# A Helical Minibinder Against a HypC-Family Chaperone

The target was a hydrogenase formation chaperone of the HypC/HybG/HupF family, from an Acidimicrobiaceae bacterium. The binder had 93 residues.

Target sequence: MCVSVLAKVLEVDGPVAWVDIAGQRRGYNALLFPEVTLGDRVLVHAGMVIQILDDNEAEEVEAAIKELQDIDKTWGQIDPVLESE

Starting binder: HEELREAVREMKKELDKEIAEVDMDPDLRQRLRIMGDYYFDLSMRRFDEIDAEADGLSEDEVDRRFEATFNFYYDVWDALMHVVRRQKAKAAQ

This is the structural model for those sequences.
């Protein structure tokens, strides 16, 4: 499964949704979802908007991302015992 | 290189089948069909362009460009399939 990027729509300019991703402004085509509007949270992949999220979906995606980040930190602090003699 | 072209053709067939069979808004279905066709044709033209330019390129560079073209199509195909699969899940509710 490819990881989609969660983004917040800052502006819609014709077929382009300008979004915020971690403080960076980036443009994605919204041809699949012309109804996208300012303030929507969306998933983007391969240069296009692939989903408009409602509030519950956005919270679920954000929670999942945070859990993965927390797992990465935990694994970085734990040195597994690989061998014992 | 023919393996990568055939893989793209098979992926396009799968996408077309899913677009046709899944219940969804007719306007979204048409947009998916149009985008699927466009990126398939673009990718096949890029493969043809690499073959036309191959005399001036090393075998490694030809391989890299074919692989890049395949990866481009795969990413687009995966994005379009995500949309179709979500519509399929909604239809099952």
């Amino acid at each position: 499964m490819c990881v989609s990027v969660l983004a917040k729509v800052l502006e819609v300019d014709g077929p382009v949704a300008w979004v915020d991703i971690a403080g960076q402004r980036r443009g994605y085509n919204a041809l699949l979802f012309p109804e996208v509007t300012l303030g929507d949270r969306v998933l983007v992949h391969a240069g296009m908007v692939i989903q408009i999220l409602d509030d519950n979906e956005a919270e679920e995606v954000e929670a999942a991302i945070k859990e993965l980040q927390d797992i990465d930190k935990t694994w970085g602090q734990i040195d597994p015992v690989l061998e014992s003699e | 290189h023919e393996e990568l072209r055939e893989a793209v053709r098979e992926m396009k067939k799968e996408l077309d089948k899913e677009i046709a069979e899944v219940d969804m808004d007719p306007d979204l279905r048409q947009r998916l069909r149009i985008m699927g066709d466009y990126y398939f044709d673009l990718s096949m033209r890029r493969f043809d362009e690499i073959d036309a330019e191959a005399d001036g390129l090393s075998e490694d560079e030809v391989d890299r460009r074919f692989e890049a073209t395949f990866n481009f199509y795969y990413d687009v195909w995966d994005a379009l399939m995500h949309v179709v699969r979500r519509q399929k899940a909604k239809a099952a509710q």

The target's site combined strand residues N29, H45, M48, I50 and Q51 with loop residues at the N-terminus, at A46 and from L31 to E35. No experiments informed this study: every structure and binding effect was a computational prediction.

At the outset, binder helix 2 presented R31, L32 and M35 to the target's L31–P34 loop, with M35 also reaching target M48. On binder helix 3, A79, H82, V83 and R86 ran along target H45, M48, I50 and Q51. Each candidate was made from, and compared with, the best design so far, called the current lead.

## 1. R31H

In summary, R31H was a large predicted setback. Binder R31, on helix 2, had hydrogen-bonded to the backbone of target L31 and L32 while lying against L32 and P34. With histidine, no reliable complex could be modelled. The shorter side chain probably could not reproduce arginine's reach and multiple hydrogen-bond donors.

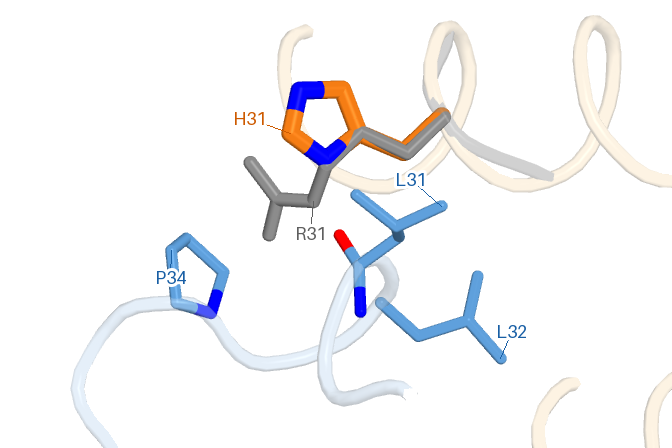
R31H overlaid on the earlier pose beside target L31, L32 and P34, with the old side chain gray, the new one orange and target residues blue. Throughout, dashed lines are the polar contacts of just the one model drawn; the discussion ignores those that don't recur across predictions.

## 2. Y38E+A79G

The computed outcome of Y38E+A79G was a gain in binding. Position 38, on helix 2, had no persistent target contact as either residue. On helix 3, A79 had rested against target H45 and M48, whereas glycine only grazed these and I50. Binder L80 newly reached target L32. Losing the methyl group may have let the helix settle closer, but neither mutation was tested alone. Both were carried forward.

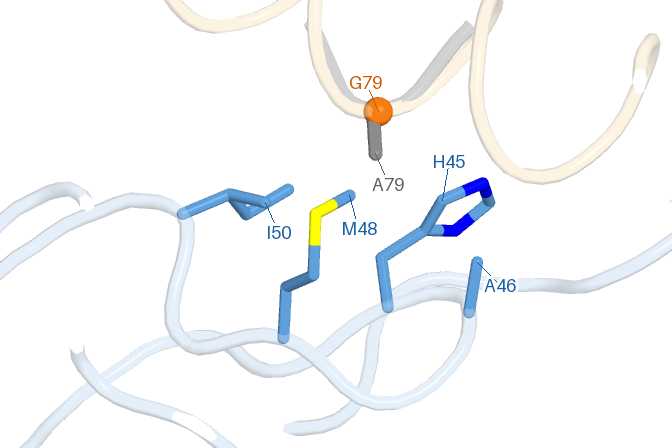
A79G near target H45, A46, M48 and I50.

## 3. R31E

Following R31E, the target was predicted to be bound far worse than by the current lead. No dependable pose emerged. Arginine can donate hydrogen bonds to backbone carbonyls, such as those of target L31 and L32, whereas a glutamate carboxylate cannot and would probably repel them.

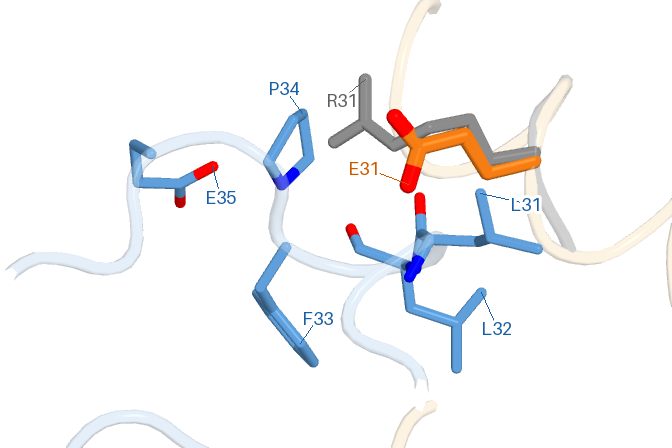
R31E overlaid on the earlier pose, with target L31 through E35.

## 4. Y39K

Given Y39K, the model expected improved binding. Binder Y39, on helix 2, had only brushed target N29, and lysine made no lasting contact. Elsewhere, binder D75 gained contact with target M1, while binder M35 lost contact with target L31. Lysine may have suited the rim of this acidic target better than a bulky ring, although the contacts offered no clear explanation. Y39K joined the current lead.

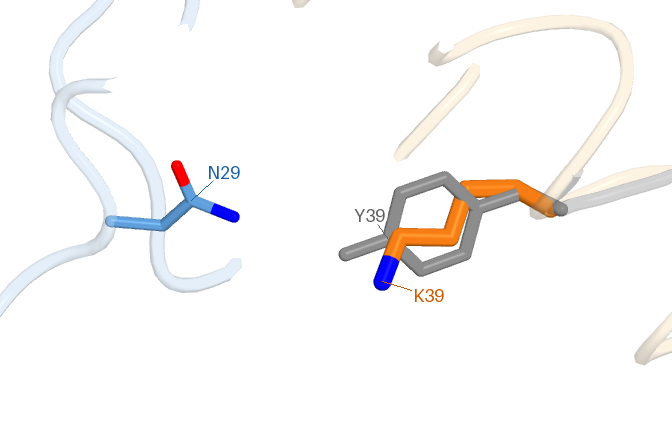
Y39K beside target N29.

## 5. R31K

Relative to the current lead, R31K greatly weakened the predicted association. Lysine kept the hydrogen bond to the backbone of target L31 and the contact with L32, but lost the L32 hydrogen bond and the P34 contact. Binder L28 gained target L32, while binder M35 and L80 let go of target M48 and L32, respectively. Positive charge alone seemed insufficient, perhaps because arginine's broad guanidinium group bridged two backbone sites better than a single amine.

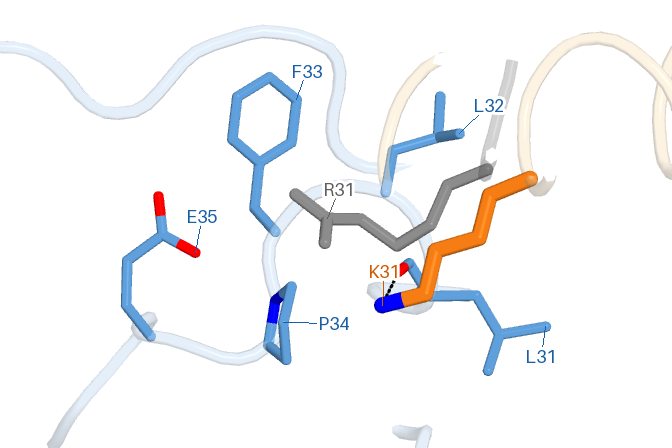
R31K against the target loop from L31 to E35.

## 6. G79S

The verdict on G79S was a major predicted setback. Binder G79 had lightly touched target H45 and I50. Serine added a hydrogen bond to the H45 backbone and a contact with M48. However, binder Y74 and D75 both lost target M1, and D75 lost its hydrogen bond to the backbone of target C2. Even a small side chain here may have displaced helix 3 from the target's N-terminus.

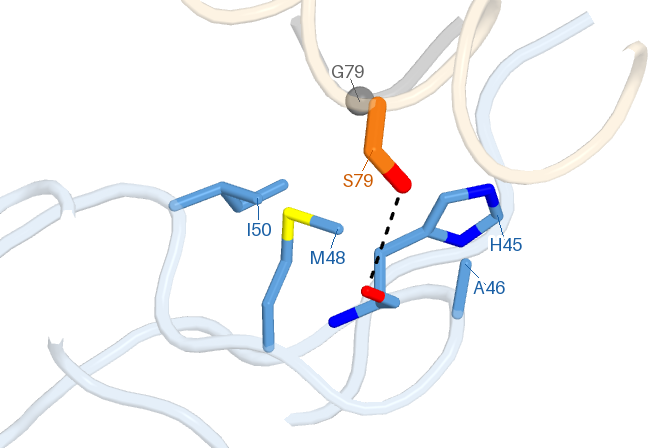
G79S among target H45, A46, M48 and I50.

## 7. H82M

The outcome of H82M was a predicted gain in binding. Binder H82, on helix 3, had contacted target I50 and hydrogen-bonded to Q51. Methionine lay against both H45 and I50, and binder R86 gained a hydrogen bond to Q51. A flexible, nonpolar side chain plausibly covered this strand surface better while leaving the polar partner to arginine. H82M was retained in the current lead.

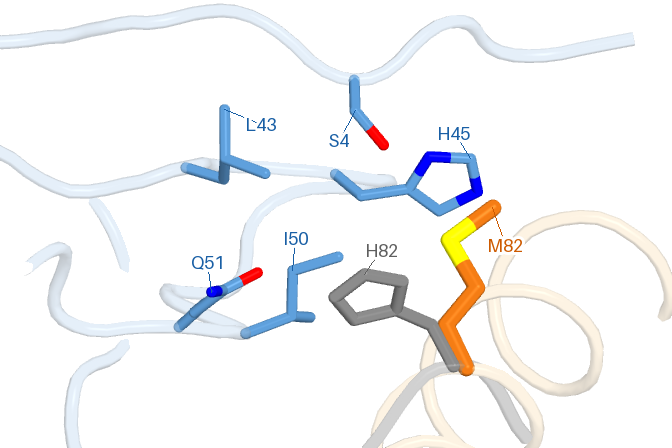
H82M with target S4, L43, H45, I50 and Q51.

## 8. A52E

After A52E, the target was expected to be bound about as well as by the current lead. Binder position 52, on helix 2, formed no stable target contact as alanine or glutamate, so the added charge apparently had little to act on. The mutation was not kept.

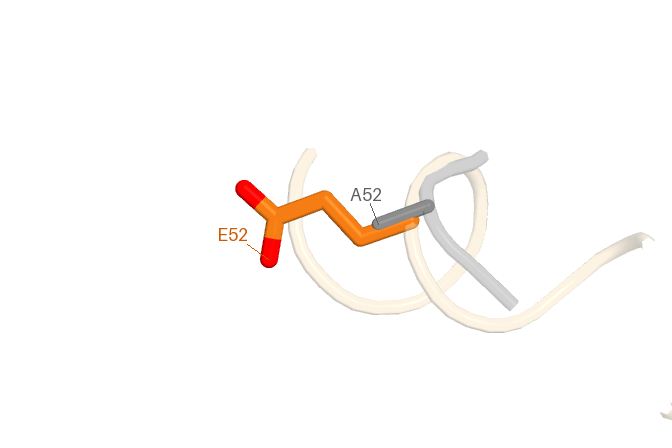
A52E, with no target residue close enough to be drawn.

## 9. D78S+R86Q

Given D78S+R86Q, the model expected greatly diminished binding. On helix 3, serine 78 formed a hydrogen bond to target H45, which aspartate had only skimmed. Glutamine 86 preserved arginine's hydrogen bond and packing with target Q51, but lost the bond to the I50 backbone. That backbone bond may have been worth more than the new one, though the two mutations' effects could not be separated.

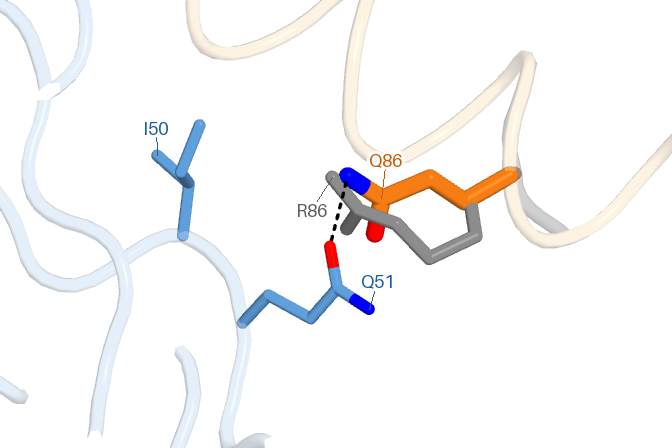
R86Q beside target I50 and Q51.

## 10. D75Y

Compared with the current lead, D75Y sharply weakened the modelled association. Binder D75, on helix 3, had hydrogen-bonded to the backbone of target C2. Tyrosine bonded to the M1 backbone instead, keeping the contact with C2 and its own main-chain bond to target H45. Binder R86 also lost its hydrogen bond to target Q51. A compact carboxylate probably fitted the target's N-terminus better than a large, neutral ring.

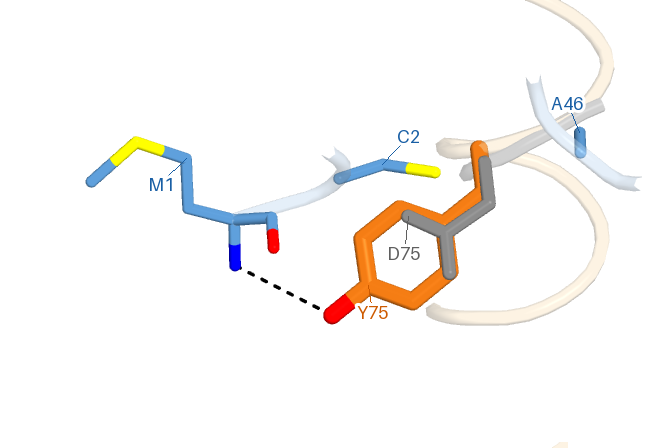
D75Y near target M1, C2 and A46.

## 11. R31I+V76I

Overall, R31I+V76I was a severe predicted setback. The complex could not be modelled with confidence. Isoleucine 31 had no side-chain donors to replace arginine's bonds to target L31 and L32. On helix 3, isoleucine 76 added bulk where valine had just reached target A46 and M48. Earlier results made position 31 the likelier cause, but this pair alone could not establish that.

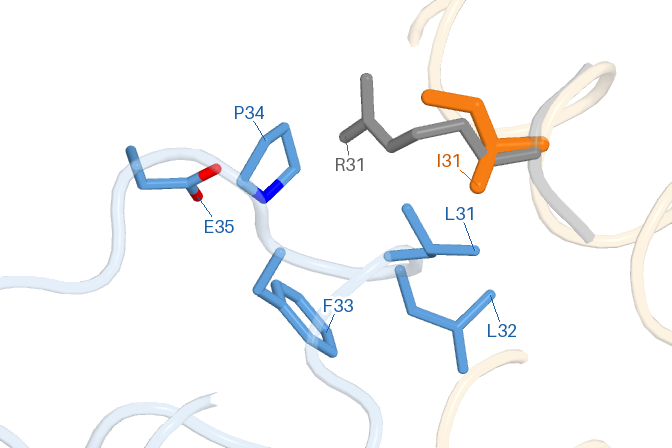
R31I overlaid on the earlier pose, facing target L31 through E35.

## 12. R86S

The computed outcome of R86S was a loss of binding. Binder R86 had hydrogen-bonded to target Q51 and the I50 backbone, besides lying along Q51. Serine kept only a glancing contact with Q51, presumably being too short to reach either hydrogen-bond partner.

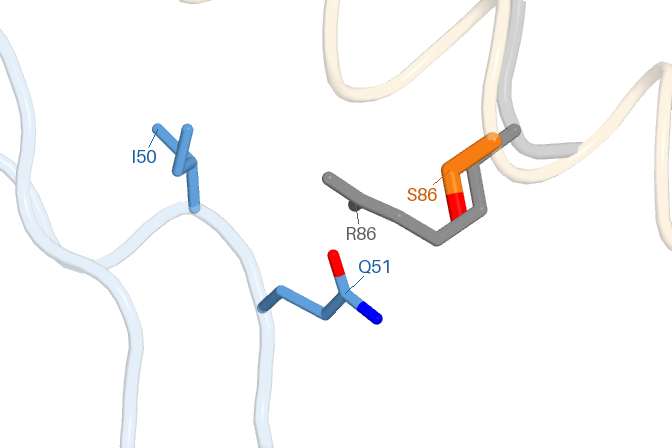
R86S next to target I50 and Q51.

## 13. L32H+R86Y

Following L32H+R86Y, the target was predicted to be bound much more poorly than by the current lead. No credible binding arrangement was found. Histidine brought polarity to helix 2 where binder L32 had met target L32, and tyrosine replaced the arginine that bonded to target I50 and Q51. Either change, or both, could have been responsible.

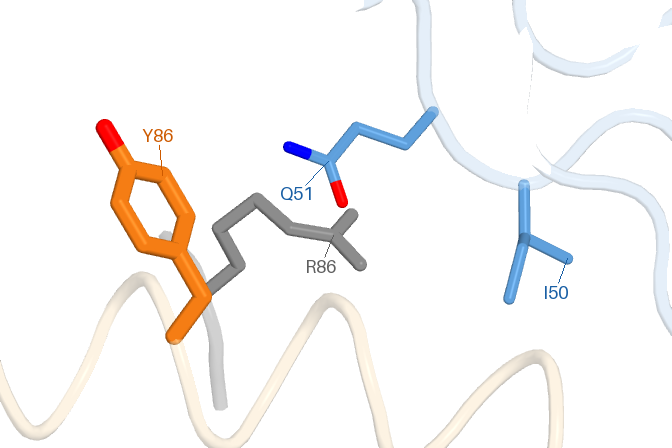
R86Y overlaid on the earlier pose, with target I50 and Q51.

## 14. V76M

With V76M, the model expected diminished binding. Methionine pressed against target A46 and M48, which binder V76 had only grazed, so the contacts did not explain the decline. Crowding, or the cost of ordering a flexible side chain, may have outweighed the extra packing.

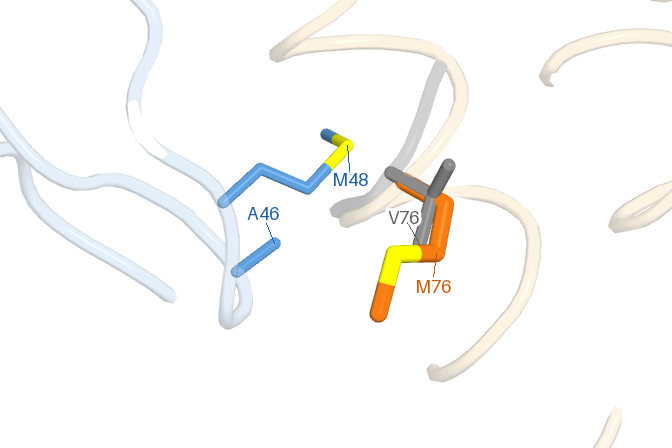
V76M beside target A46 and M48.

## 15. R31I

Relative to the current lead, R31I greatly weakened the predicted association. Again no trustworthy pose was obtained, showing that this mutation could derail the model without V76I. Like the other replacements at position 31, isoleucine presumably could not supply arginine's paired hydrogen bonds to the backbone of target L31 and L32.

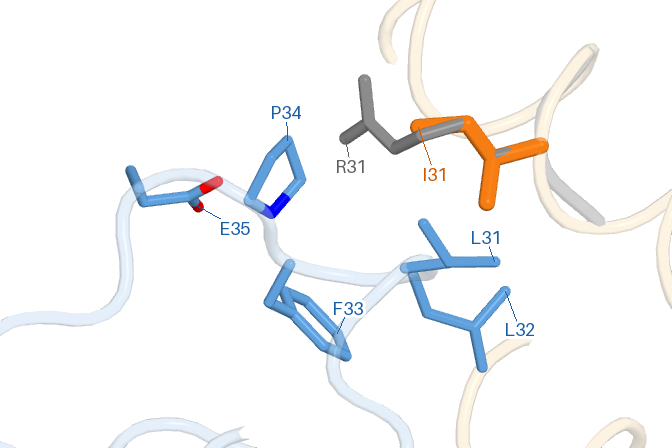
R31I laid onto the earlier pose, alongside target L31 through E35.

## 16. L80S

In summary, L80S was a large computed setback. Binder L80, on helix 3, had nestled against target L32 and M48, whereas serine made only marginal contact with M48. Binder D78 gained a hydrogen bond to target H45, but binder D75 lost its interactions with target C2 and H45. Leucine probably both filled a hydrophobic patch and kept the helix in position.

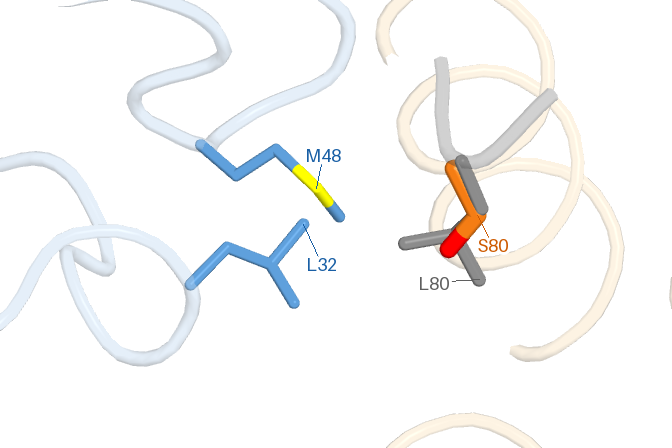
L80S near target L32 and M48.

## 17. V83S

The predicted outcome of V83S was a large loss of binding. Binder V83, on helix 3, had contacted target F33 and I50. Serine kept I50 and hydrogen-bonded to its backbone, but lost F33. Binder Q87 gained a hydrogen bond to target Q51 as R86 lost one, and binder K90 formed a salt bridge with target E57. These polar additions apparently could not compensate for the missing hydrophobic fit.

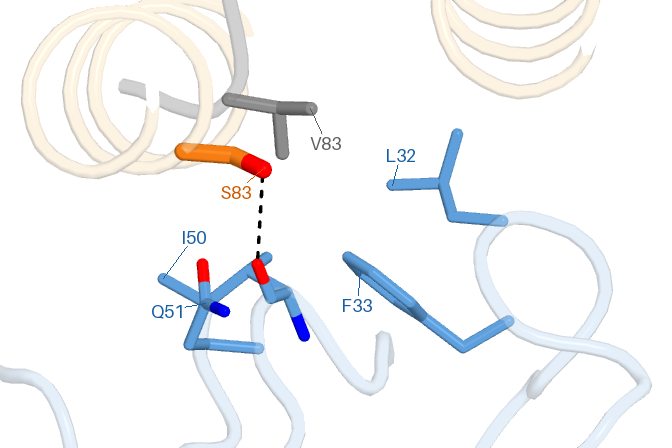
V83S among target L32, F33, I50 and Q51.

## 18. R31E+R86Y

After R31E+R86Y, the target was expected to be bound far worse than by the current lead. The model could not place the binder reliably. Both arginines that bonded to the target backbone were gone, one from the L31–L32 loop and one from I50. Since R31E alone had produced the same result, the contribution of R86Y remained unknown.

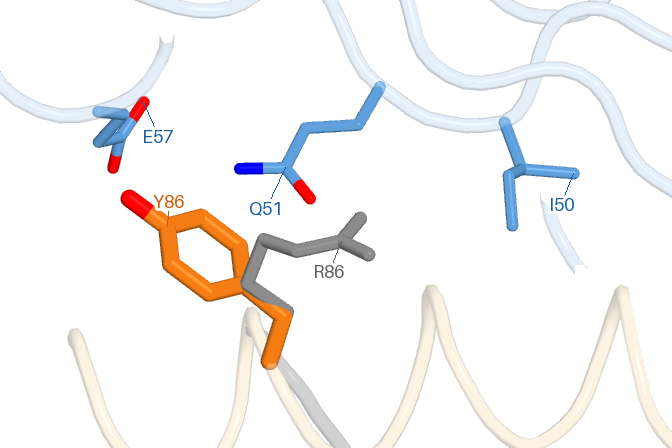
R86Y overlaid on the earlier pose, with target I50, Q51 and E57.

## The final design

The best design was candidate 7, which carried Y38E+Y39K+A79G+H82M. It was predicted to bind far better than the starting design, and its interface was modelled with confidence.

Final binder: HEELREAVREMKKELDKEIAEVDMDPDLRQRLRIMGDEKFDLSMRRFDEIDAEADGLSEDEVDRRFEATFNFYYDVWDGLMMVVRRQKAKAAQ

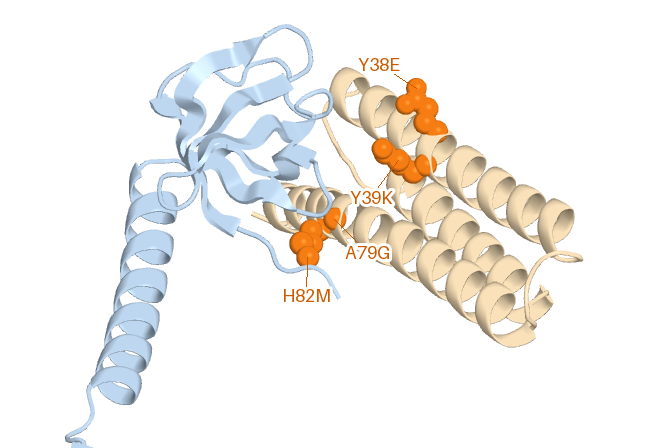
The final complex, with the target pale blue, the binder pale orange and side chains that differ from the start shown as orange spheres.

## What the target wanted from a binder

The predictions favored a hydrophobic center held by hydrogen bonds to the target backbone. Binder position 31 called for arginine against target L31 and L32, and even lysine was a poor substitute. Aspartate suited position 75 beside target C2, and arginine suited position 86 beside target I50 and Q51.

Between these anchors, the models preferred nonpolar side chains: binder L80 on target L32 and M48, V83 on target F33 and I50, and M82 on target H45 and I50. Binder L28, L32 and M35 extended this surface, and Y74 covered target M1, though their individual contributions were not isolated.

Near target H45, A46 and M48, smaller residues were favored, with glycine over serine at binder position 79 and valine over methionine at 76. At the rim, lysine was preferred to tyrosine at 39. The predictions argued against replacing the backbone-binding arginines, adding bulk at 75, 76 or 79, and trading hydrophobic packing at 80 or 83 for serine, even when new hydrogen bonds appeared.